Shaping an antibody Fv against a bacterial DUF3892 domain-containing protein

The site on this bacterial DUF3892 domain-containing protein posed a mixed chemical problem. Acidic side chains, which are costly to strip of water, shared the surface with lysines and with tyrosine rings that offer nonpolar contact. A binder had to cover the rings while giving nearby charges suitable partners.

Target sequence: MEADYYIIAVHYKDSDDTTFIEKVKLYDASEKLRSVVVANIEDGQTVMTAVKGTDGKYYKGAVVNVVKIDGIKYIRTDKNSTKRDNLDKLPKY

Starting Fv: VH: QVQLQQSGPGLVKPSGTLSLTCAVSGASISEQFIWSWVRQSPGRGLEWIGGIRRSGSTDYSPSLKSRVTMSVDQPKNQFSLHLTSVTAADTAVYYCARKKTLRTYWGQGTLVTVSS VL: DIQLTQSPSSLSVSVGDRVTITCRASQAIFDNLAWYQQKPGKAPKLLLYAADKLESGVPSRFSGSGSGTDFTLTISSLQPEDFATYYCQHAQFPLFFGGGTKVEIK

Predicted starting complex, target first:
Amino acid sequence: MEADYYIIAVHYKDSDDTTFIEKVKLYDASEKLRSVVVANIEDGQTVMTAVKGTDGKYYKGAVVNVVKIDGIKYIRTDKNSTKRDNLDKLPKY
Amino acid sequence: QVQLQQSGPGLVKPSGTLSLTCAVSGASISEQFIWSWVRQSPGRGLEWIGGIRRSGSTDYSPSLKSRVTMSVDQPKNQFSLHLTSVTAADTAVYYCARKKTLRTYWGQGTLVTVSS
Amino acid sequence: DIQLTQSPSSLSVSVGDRVTITCRASQAIFDNLAWYQQKPGKAPKLLLYAADKLESGVPSRFSGSGSGTDFTLTISSLQPEDFATYYCQHAQFPLFFGGGTKVEIK
């Protein structure tokens, strides 16, 4: 599956509060704010994660979706209805 | 079939503003595409300028970001490019384009000359 | 910023030749690479996307390979209509094009 871009890491403003991702790092090392990622997906872009394997190479991960729960938008790669962003398997930076 | 029809002046004075409009037919500007501008010149080759989405969200080339704005006119089914403070180096064939993921459909392009 | 280096800048070849064009990215770009063909006076035409996927209507003599930083466009047996300039493109923000490879008649 082709994607418009791939997220490889997440950054939290406060490492003790992981409800919302502040910004993400892309495969090309550039960054996007969470709000931009949400807007891109809602504008129809395909966003995926990419995960680094033990061989040091990146592999395509899962599609990133916007999930609205009680009026709040979250970015997630799973079907879980937990009220938080969740891009599983991505390292923090 | 999607058609991209460009309009705008073919001649712009130095220090002025280059302004182009792309009218879309056969598709709606509100569809989930990135509506893009690319230029081509002998000195710079092919250069992506930027893209705009139906929401008005933009991505601009880092090298041009300070001089570029784009807009979408959903009622007219059009999107536009404005490039300020032009010089002779901005003389190029300008293409509008429609991008979905990794695939791009290009208009035929139009030459814009920057000359006094 | 990502830079794309195409090699060679030009080729002099004959009909029937196997043509190989390379594109090297300054940093890894996964498979976010497209190949375009351009003839004089016309807009570039998409040949391949996602490094190795053939666009609809493009002849099967065109193929692509690579991932990460090193990518190749191959024309298995050059035809008269294949004399053109070929560009690679990083097809994800920020978008950049290679400098082009002119394929011309020997």
């Amino acid at each position: 599956m082709e994607a418009d871009y791939y997220i490889i890491a997440v950054h939290y403003k406060d490492s003790d509060d992981t409800t919302f991702i502040e910004k993400v790092k892309l495969y090309d090392a550039s960054e996007k704010l969470r709000s931009v990622v949400v807007a891109n997906i809602e504008d129809g872009q395909t966003v995926m994660t990419a995960v680094k394997g033990t061989d040091g190479k990146y592999y395509k991960g899962a599609v990133v979706n916007v999930v609205k729960i009680d009026g709040i938008k979250y970015i997630r790669t799973d079907k879980n209805s937990t009220k938080r962003d969740n891009l599983d398997k991505l390292p923090k930076y | 079939q999607v058609q991209l029809q460009q309009s705008g002046p073919g001649l712009v004075k130095p220090s002025g503003t280059l302004s182009l409009t792309c009218a879309v037919s056969g598709a709606s500007i509100s569809e989930q595409f990135i509506w893009s501008w690319v230029r081509q010149s002998p000195g710079r080759g092919l250069e992506w300028i930027g893209g705009i989405r139906r929401s008005g969200s933009t991505d601009y080339s880092p090298s041009l970001k300070s001089r570029v704005t784009m807009s979408v006119d959903q009622p007219k089914n059009q999107f536009s490019l404005h490039l300020t403070s032009v010089t002779a180096a901005d003389t190029a064939v300008y293409y509008c384009a429609r991008k979905k993921t990794l695939r791009t459909y290009w208009g035929q392009g139009t030459l814009v000359t920057v000359s006094s | 910023d990502i830079q794309l280096t195409q090699s060679p800048s030009s080729l002099s070849v004959s009909v029937g030749d196997r043509v190989t064009i390379t594109c090297r990215a300054s940093q890894a770009i996964f498979d976010n690479l497209a190949w375009y063909q351009q003839k004089p006076g016309k807009a570039p035409k998409l040949l391949l996307y996602a490094a190795d996927k053939l666009e609809s209507g493009v002849p099967s003599r065109f193929s692509g390979s690579g991932s990460g930083t090193d990518f190749t466009l191959t024309i298995s047996s050059l035809q008269p209509e294949d004399f053109a300039t070929y560009y690679c493109q990083h097809a994800q923000f920020p978008l950049f094009f290679g400098g082009g490879t002119k394929v011309e008649i020997k």

None of these antibodies was made or assayed, and every structure and outcome was computed. Heavy and light chain residues carry the prefixes H: and L:, while target residues have none. Numbering runs sequentially along each chain, without an antibody numbering scheme.

At the start, CDR-H2 faced E42, D43 and Q45, CDR-H3 lay along E2 to D4, and CDR-L1 met the tyrosines around K60. Each new design was compared with the working design, the best found up to that point.

Design 1. Swapping I to M at position L:29 and F to N at position L:30, both in CDR-L1, gave a much weaker predicted binder. L:I29 had only grazed Y27, but L:F30 had nestled among Y6, Y27, Y58, Y59 and K60. The variant could not be placed reliably. Losing the ring was the likelier cause, since a small amide covers tyrosines poorly, but the substitutions were not separated.

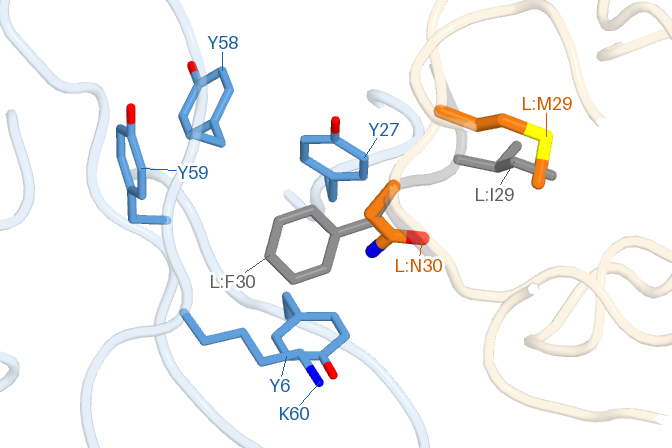
F to N at L:30 and I to M at L:29, laid onto the earlier pose near Y6, Y27 and Y58, with old side chains gray, new ones orange and target residues blue. These views use one predicted model apiece and draw its polar contacts as dashes; a bond that most other predictions lack is treated as absent in the text.

Design 2. S to H at position H:55, in CDR-H2, likely made a poorer binder than the working design. The serine had hydrogen-bonded to D43, and with histidine the pose became uncertain. A compact hydroxyl may have reached that carboxylate more easily than a ring could.

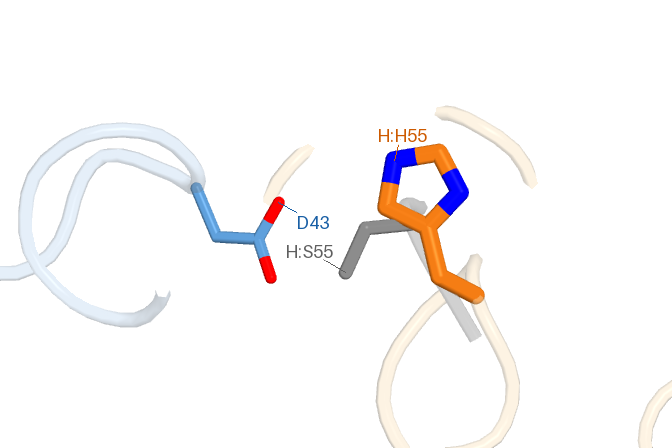
S to H at H:55, beside D43.

Design 3. The variant with R to F at position H:53 and L to Q at position H:102 looked like a better binder in the model. In CDR-H2, phenylalanine kept the arginine's contact with D43 and Q45 without its hydrogen bond to Q45. In CDR-H3, glutamine only brushed E2, A3 and Y6, where leucine had leaned on E2. The salt bridge from H:R54 to D43 also disappeared, so these contacts did not readily explain the gain. Both substitutions entered the working design.

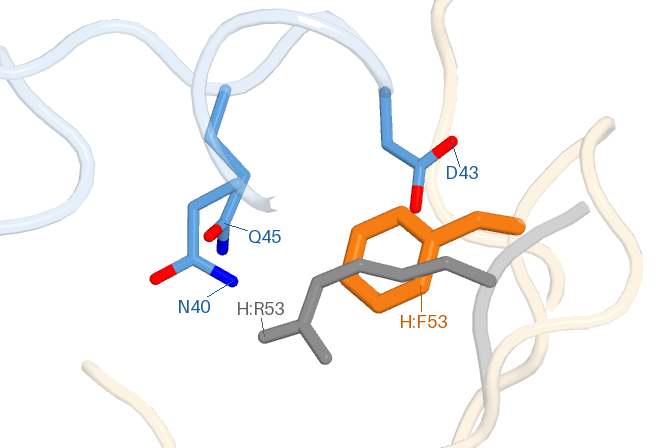
R to F at H:53, with N40, D43 and Q45.

Design 4. With N to I at position L:32 and K to H at position L:53, affinity was estimated to be close to that of the working design. Isoleucine in CDR-L1 settled against Y6, which asparagine had hardly reached, while histidine in CDR-L2 gave up the lysine's contact with E2. A gain and a loss may have cancelled. Neither substitution was kept.

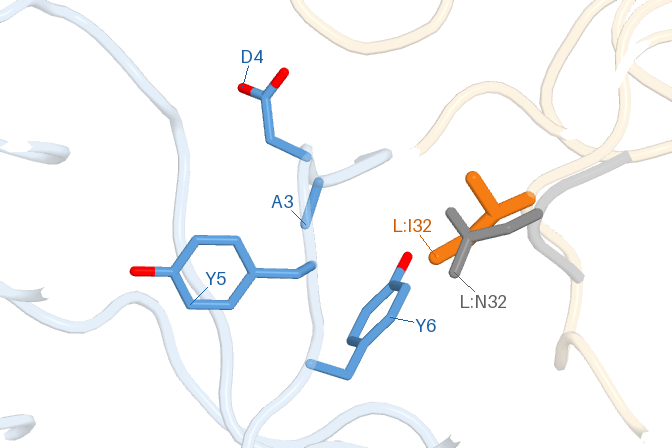
N to I at L:32, with A3, D4, Y5 and Y6.

Design 5. Under S to H at position H:55 and F to M at position L:30, predicted affinity held steady. Histidine lost the hydrogen bond to D43. Methionine retained Y6, Y27 and Y58 and reached the target's A50, but left Y59 and K60, suggesting that a flexible hydrophobe could partly replace the ring. A new salt bridge from H:D59 to K32 may have helped offset the histidine. The working design stayed as it was.

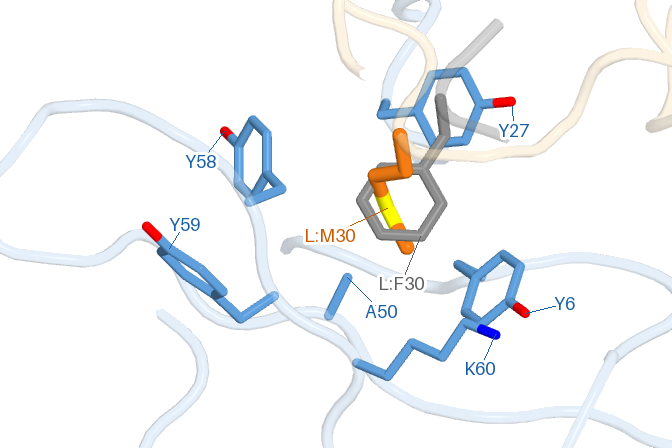
F to M at L:30, among Y6, Y27, A50, Y58, Y59 and K60.

Design 6. With Q to S at position L:92, in CDR-L3, the target was predicted to be engaged about as well as before. Glutamine had touched Y5 and hydrogen-bonded to D28, whereas serine rested against D4. Nearby, L:N32 gained a hydrogen bond to Y6, but L:D31 approached the like-charged E2. The exchange appeared even and was not adopted.

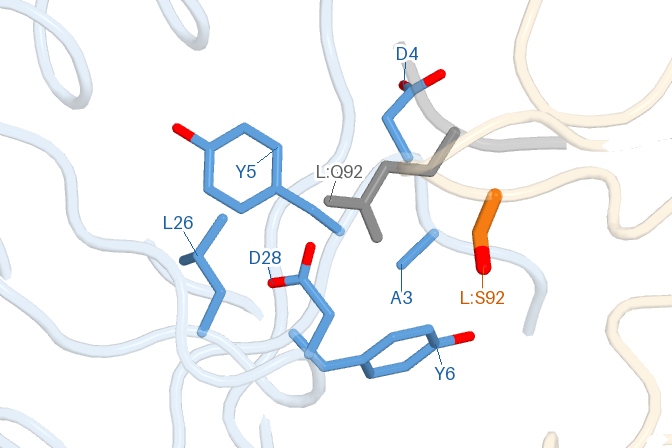
Q to S at L:92, near D4, Y5 and D28.

Design 7. Swapping H to Y at position L:90, also in CDR-L3, produced a stronger predicted binder. Histidine had scarcely reached D28, while tyrosine hydrogen-bonded to it. The longer side chain probably brought a donor within range of the carboxylate. This substitution, made alone, was carried forward.

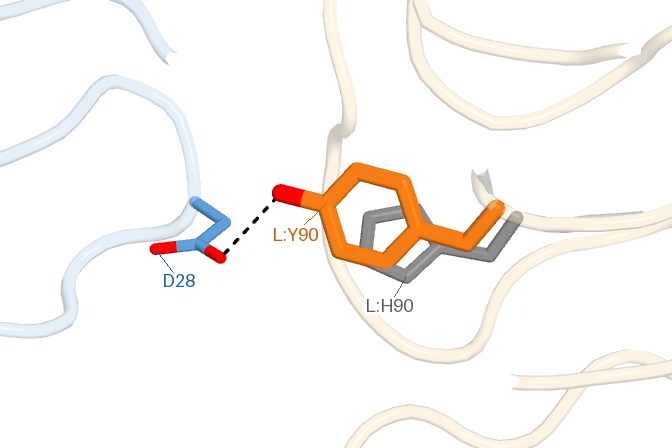
H to Y at L:90, beside D28.

Design 8. F to N at position H:53 likely made a far poorer binder. Phenylalanine had covered both D43 and Q45. Asparagine hydrogen-bonded to D43 but left Q45, and the bond from H:S55 to D43 vanished. A broad ring seemed to be worth more here than a small polar group that merely replaced a neighbour's bond.

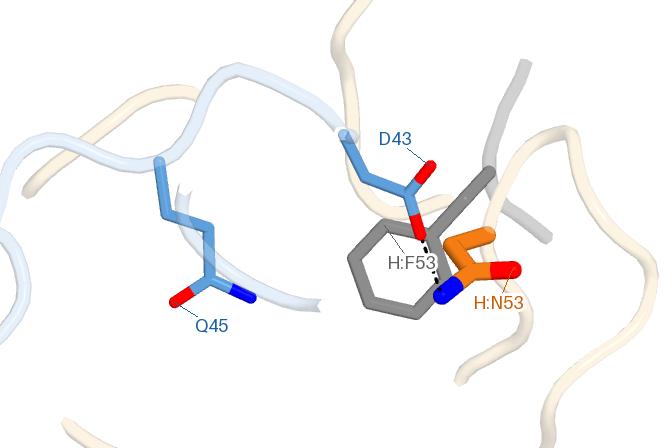
F to N at H:53, with D43 and Q45.

Design 9. The variant with S to D at position H:55 looked like a much worse binder in the model. A hydroxyl that had hydrogen-bonded to D43 became a carboxylate close to it. Charge repulsion probably compounded the loss of the bond.

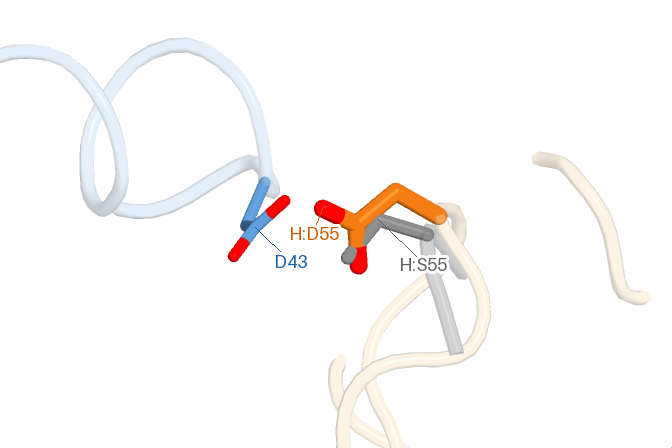
S to D at H:55, beside D43.

Design 10. With S to W at position H:55 and D to E at position L:31, affinity was estimated to be far lower. The serine had bonded to D43, and the CDR-L1 aspartate had held Y6 by a hydrogen bond and K60 by a salt bridge. No dependable pose emerged. Tryptophan may have been too bulky, or glutamate too long despite its preserved charge.

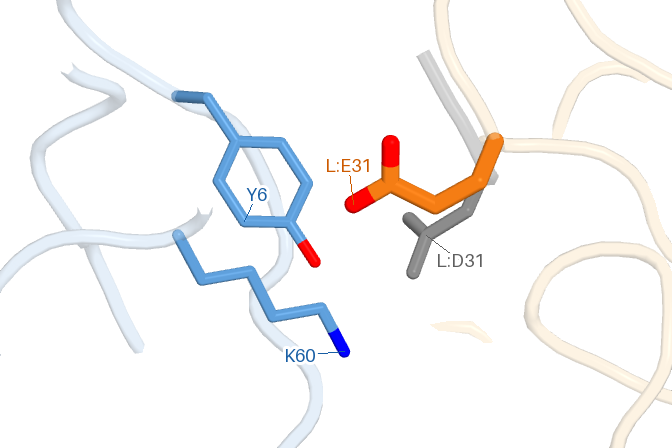
D to E at L:31, laid onto the earlier pose near Y6 and K60.

Design 11. Under Y to L at position L:49 and Y to H at position L:90, predicted affinity fell sharply. Leucine at the framework position L:49 still touched E2, as tyrosine had, but histidine lost the bond to D28. H:Q102 also lost its hydrogen bonds to A3 and Y6. Undoing design 7 probably accounted for part of the drop, leaving the leucine's share unknown.

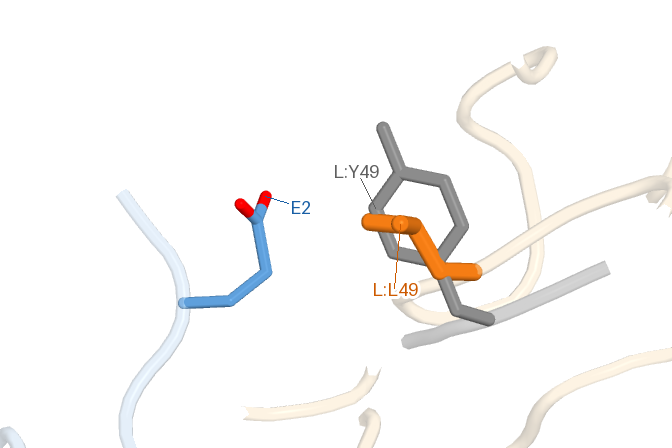
Y to L at L:49, beside E2.

Design 12. With F to R at position H:53 and Q to L at position H:102, the target was predicted to be engaged far worse. This reversed design 3. Arginine again hydrogen-bonded to Q45, but leucine could not make the bonds to the A3 backbone and Y6 that glutamine had by then formed. That suggested a role for the amide, although the pair was again changed together.

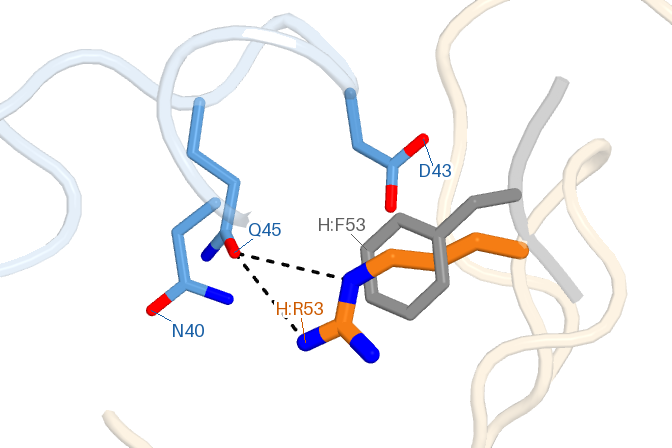
F to R at H:53, with N40, D43 and Q45.

Design 13. Swapping F to H at position H:53 and F to W at position L:30 left a much weaker predicted binder. Both rings kept their predecessors' partners. Histidine added a hydrogen bond to Y5, and tryptophan reached the target's A50 and bonded to the Y58 backbone. However, the pose shifted and H:Q102 lost its bonds to A3 and Y6. The local gains may have come at the expense of the overall fit.

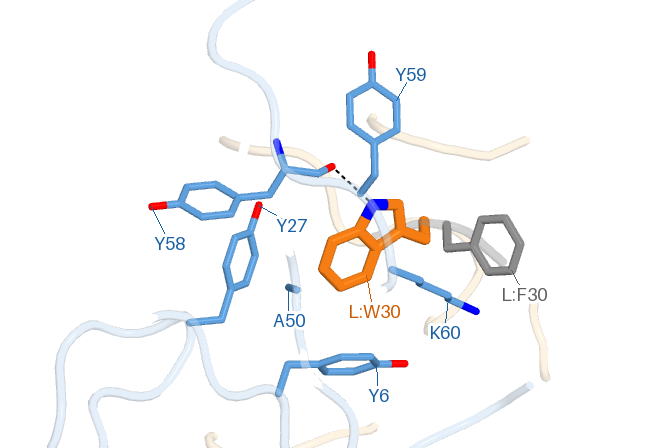
F to W at L:30, with the old binder laid onto the new pose near Y6, Y27, A50 and Y58.

Design 14. S to N at position H:55 likely made a far poorer binder. The serine's bond to D43 gave way to an unresolved pose. Since even a modest, neutral amide able to donate hydrogen bonds did not suit, the position appeared sensitive to size and geometry as well as charge.

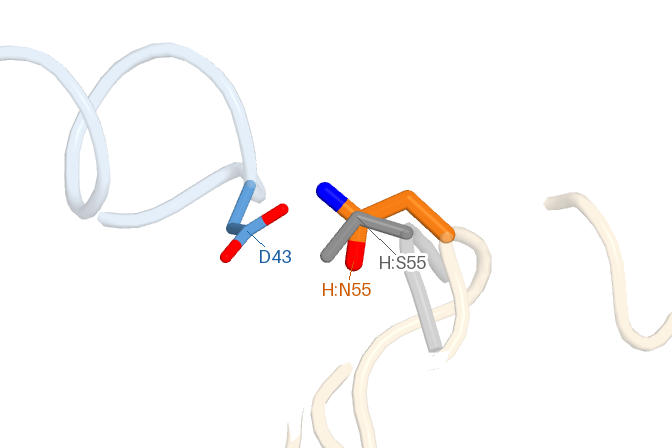
S to N at H:55, laid onto the earlier pose beside D43.

Design 15. The variant with R to Y at position H:54, in CDR-H2, looked like a worse binder in the model. Arginine had hydrogen-bonded to the E42 backbone, whereas tyrosine only skimmed E42 and D43. A flexible, positive donor probably suited this acidic helix better than a rigid ring.

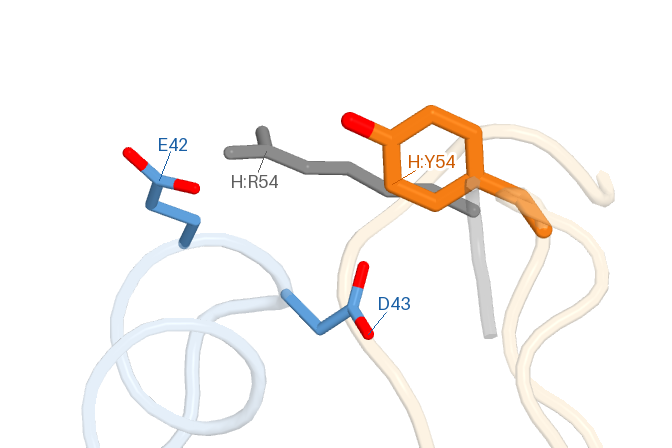
R to Y at H:54, with E42 and D43.

Design 16. With N to D at position L:32 and Q to S at position L:92, affinity was estimated to be lower. Aspartate traded the asparagine's bond to the D4 backbone for a hydrogen bond to Y6 and a salt bridge with K60. Serine bonded to the A3 backbone, where glutamine had grazed D4. The pose moved, and both L:D31 and H:Q102 lost their bonds to Y6. Because the serine had been neutral in design 6, the aspartate was the likelier cause, perhaps by competing with L:D31.

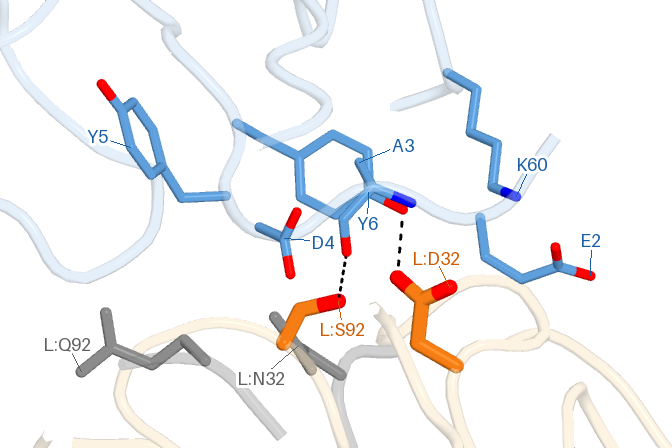
N to D at L:32 and Q to S at L:92, near A3, D4, Y6 and K60.

Design 17. Under S to R at position H:57 and N to I at position L:32, predicted affinity went up. The CDR-H2 serine had barely reached D43, but arginine formed a salt bridge with it, lay along A39, and hydrogen-bonded to the A39 backbone and N40. Isoleucine exchanged the bond to the D4 backbone for nonpolar contact with Y6, which lost its bonds to L:D31 and H:Q102. Arginine's reach and charge offered a plausible explanation, though its effect was not isolated. Both substitutions were carried forward.

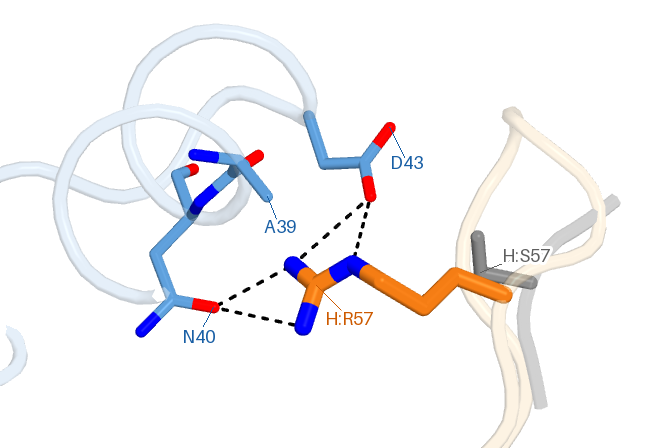
S to R at H:57, with A39, N40 and D43.

Design 18. With Q to K at position H:32, in CDR-H1, the target was predicted to be engaged just as well. Lysine lay against G44 as glutamine had and made no salt bridge, so its charge apparently went unused. The substitution was not kept.

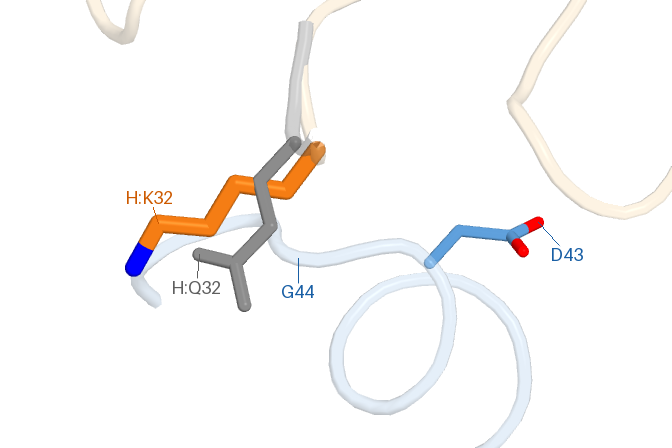
Q to K at H:32, near D43 and G44.

Design 17 was the best overall, with a confidently modelled interface and far better predicted binding than the start. It carried the substitutions H:F53, H:R57, H:Q102, L:I32 and L:Y90.

Final Fv: VH: QVQLQQSGPGLVKPSGTLSLTCAVSGASISEQFIWSWVRQSPGRGLEWIGGIFRSGRTDYSPSLKSRVTMSVDQPKNQFSLHLTSVTAADTAVYYCARKKTQRTYWGQGTLVTVSS VL: DIQLTQSPSSLSVSVGDRVTITCRASQAIFDILAWYQQKPGKAPKLLLYAADKLESGVPSRFSGSGSGTDFTLTISSLQPEDFATYYCQYAQFPLFFGGGTKVEIK

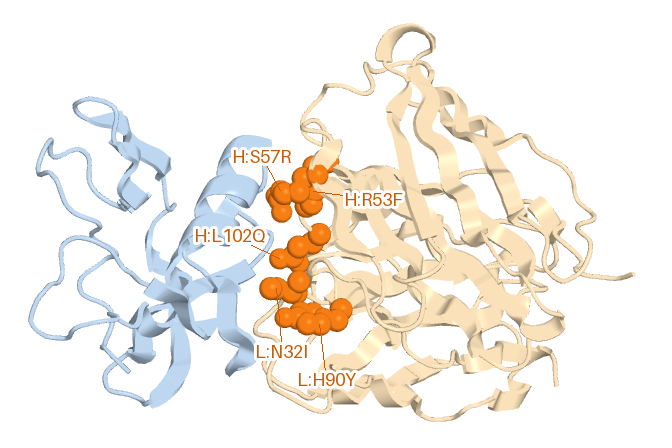
The final complex, with the target pale blue, the binder pale orange and side chains that differ from the start as orange spheres.

Around D43, the predictions favored a cooperating set of CDR-H2 side chains: phenylalanine at H:53 over D43 and Q45, a small hydroxyl at H:55, and arginines at H:54 and H:57 reaching the helix. At the target's N-terminus, the preferred design paired H:K99 with D4 and placed an amide at H:102 by the A3 backbone. The tyrosine patch suited a hydrophobe at L:30, with phenylalanine the best supported, alongside isoleucine at L:32 and aspartate at L:31 for K60. D28 favored the long hydrogen-bond donor of tyrosine at L:90. Positions H:32 and L:92 each tolerated the alternative tried alone there.

The predictions argued against an acid or a larger side chain at H:55, a small amide at H:53 and tyrosine at H:54. Less certainly, they disfavored a small polar residue at L:30 and a second acid beside L:D31. Added hydrogen bonds and salt bridges did not improve predicted binding when the pose shifted and established contacts were lost.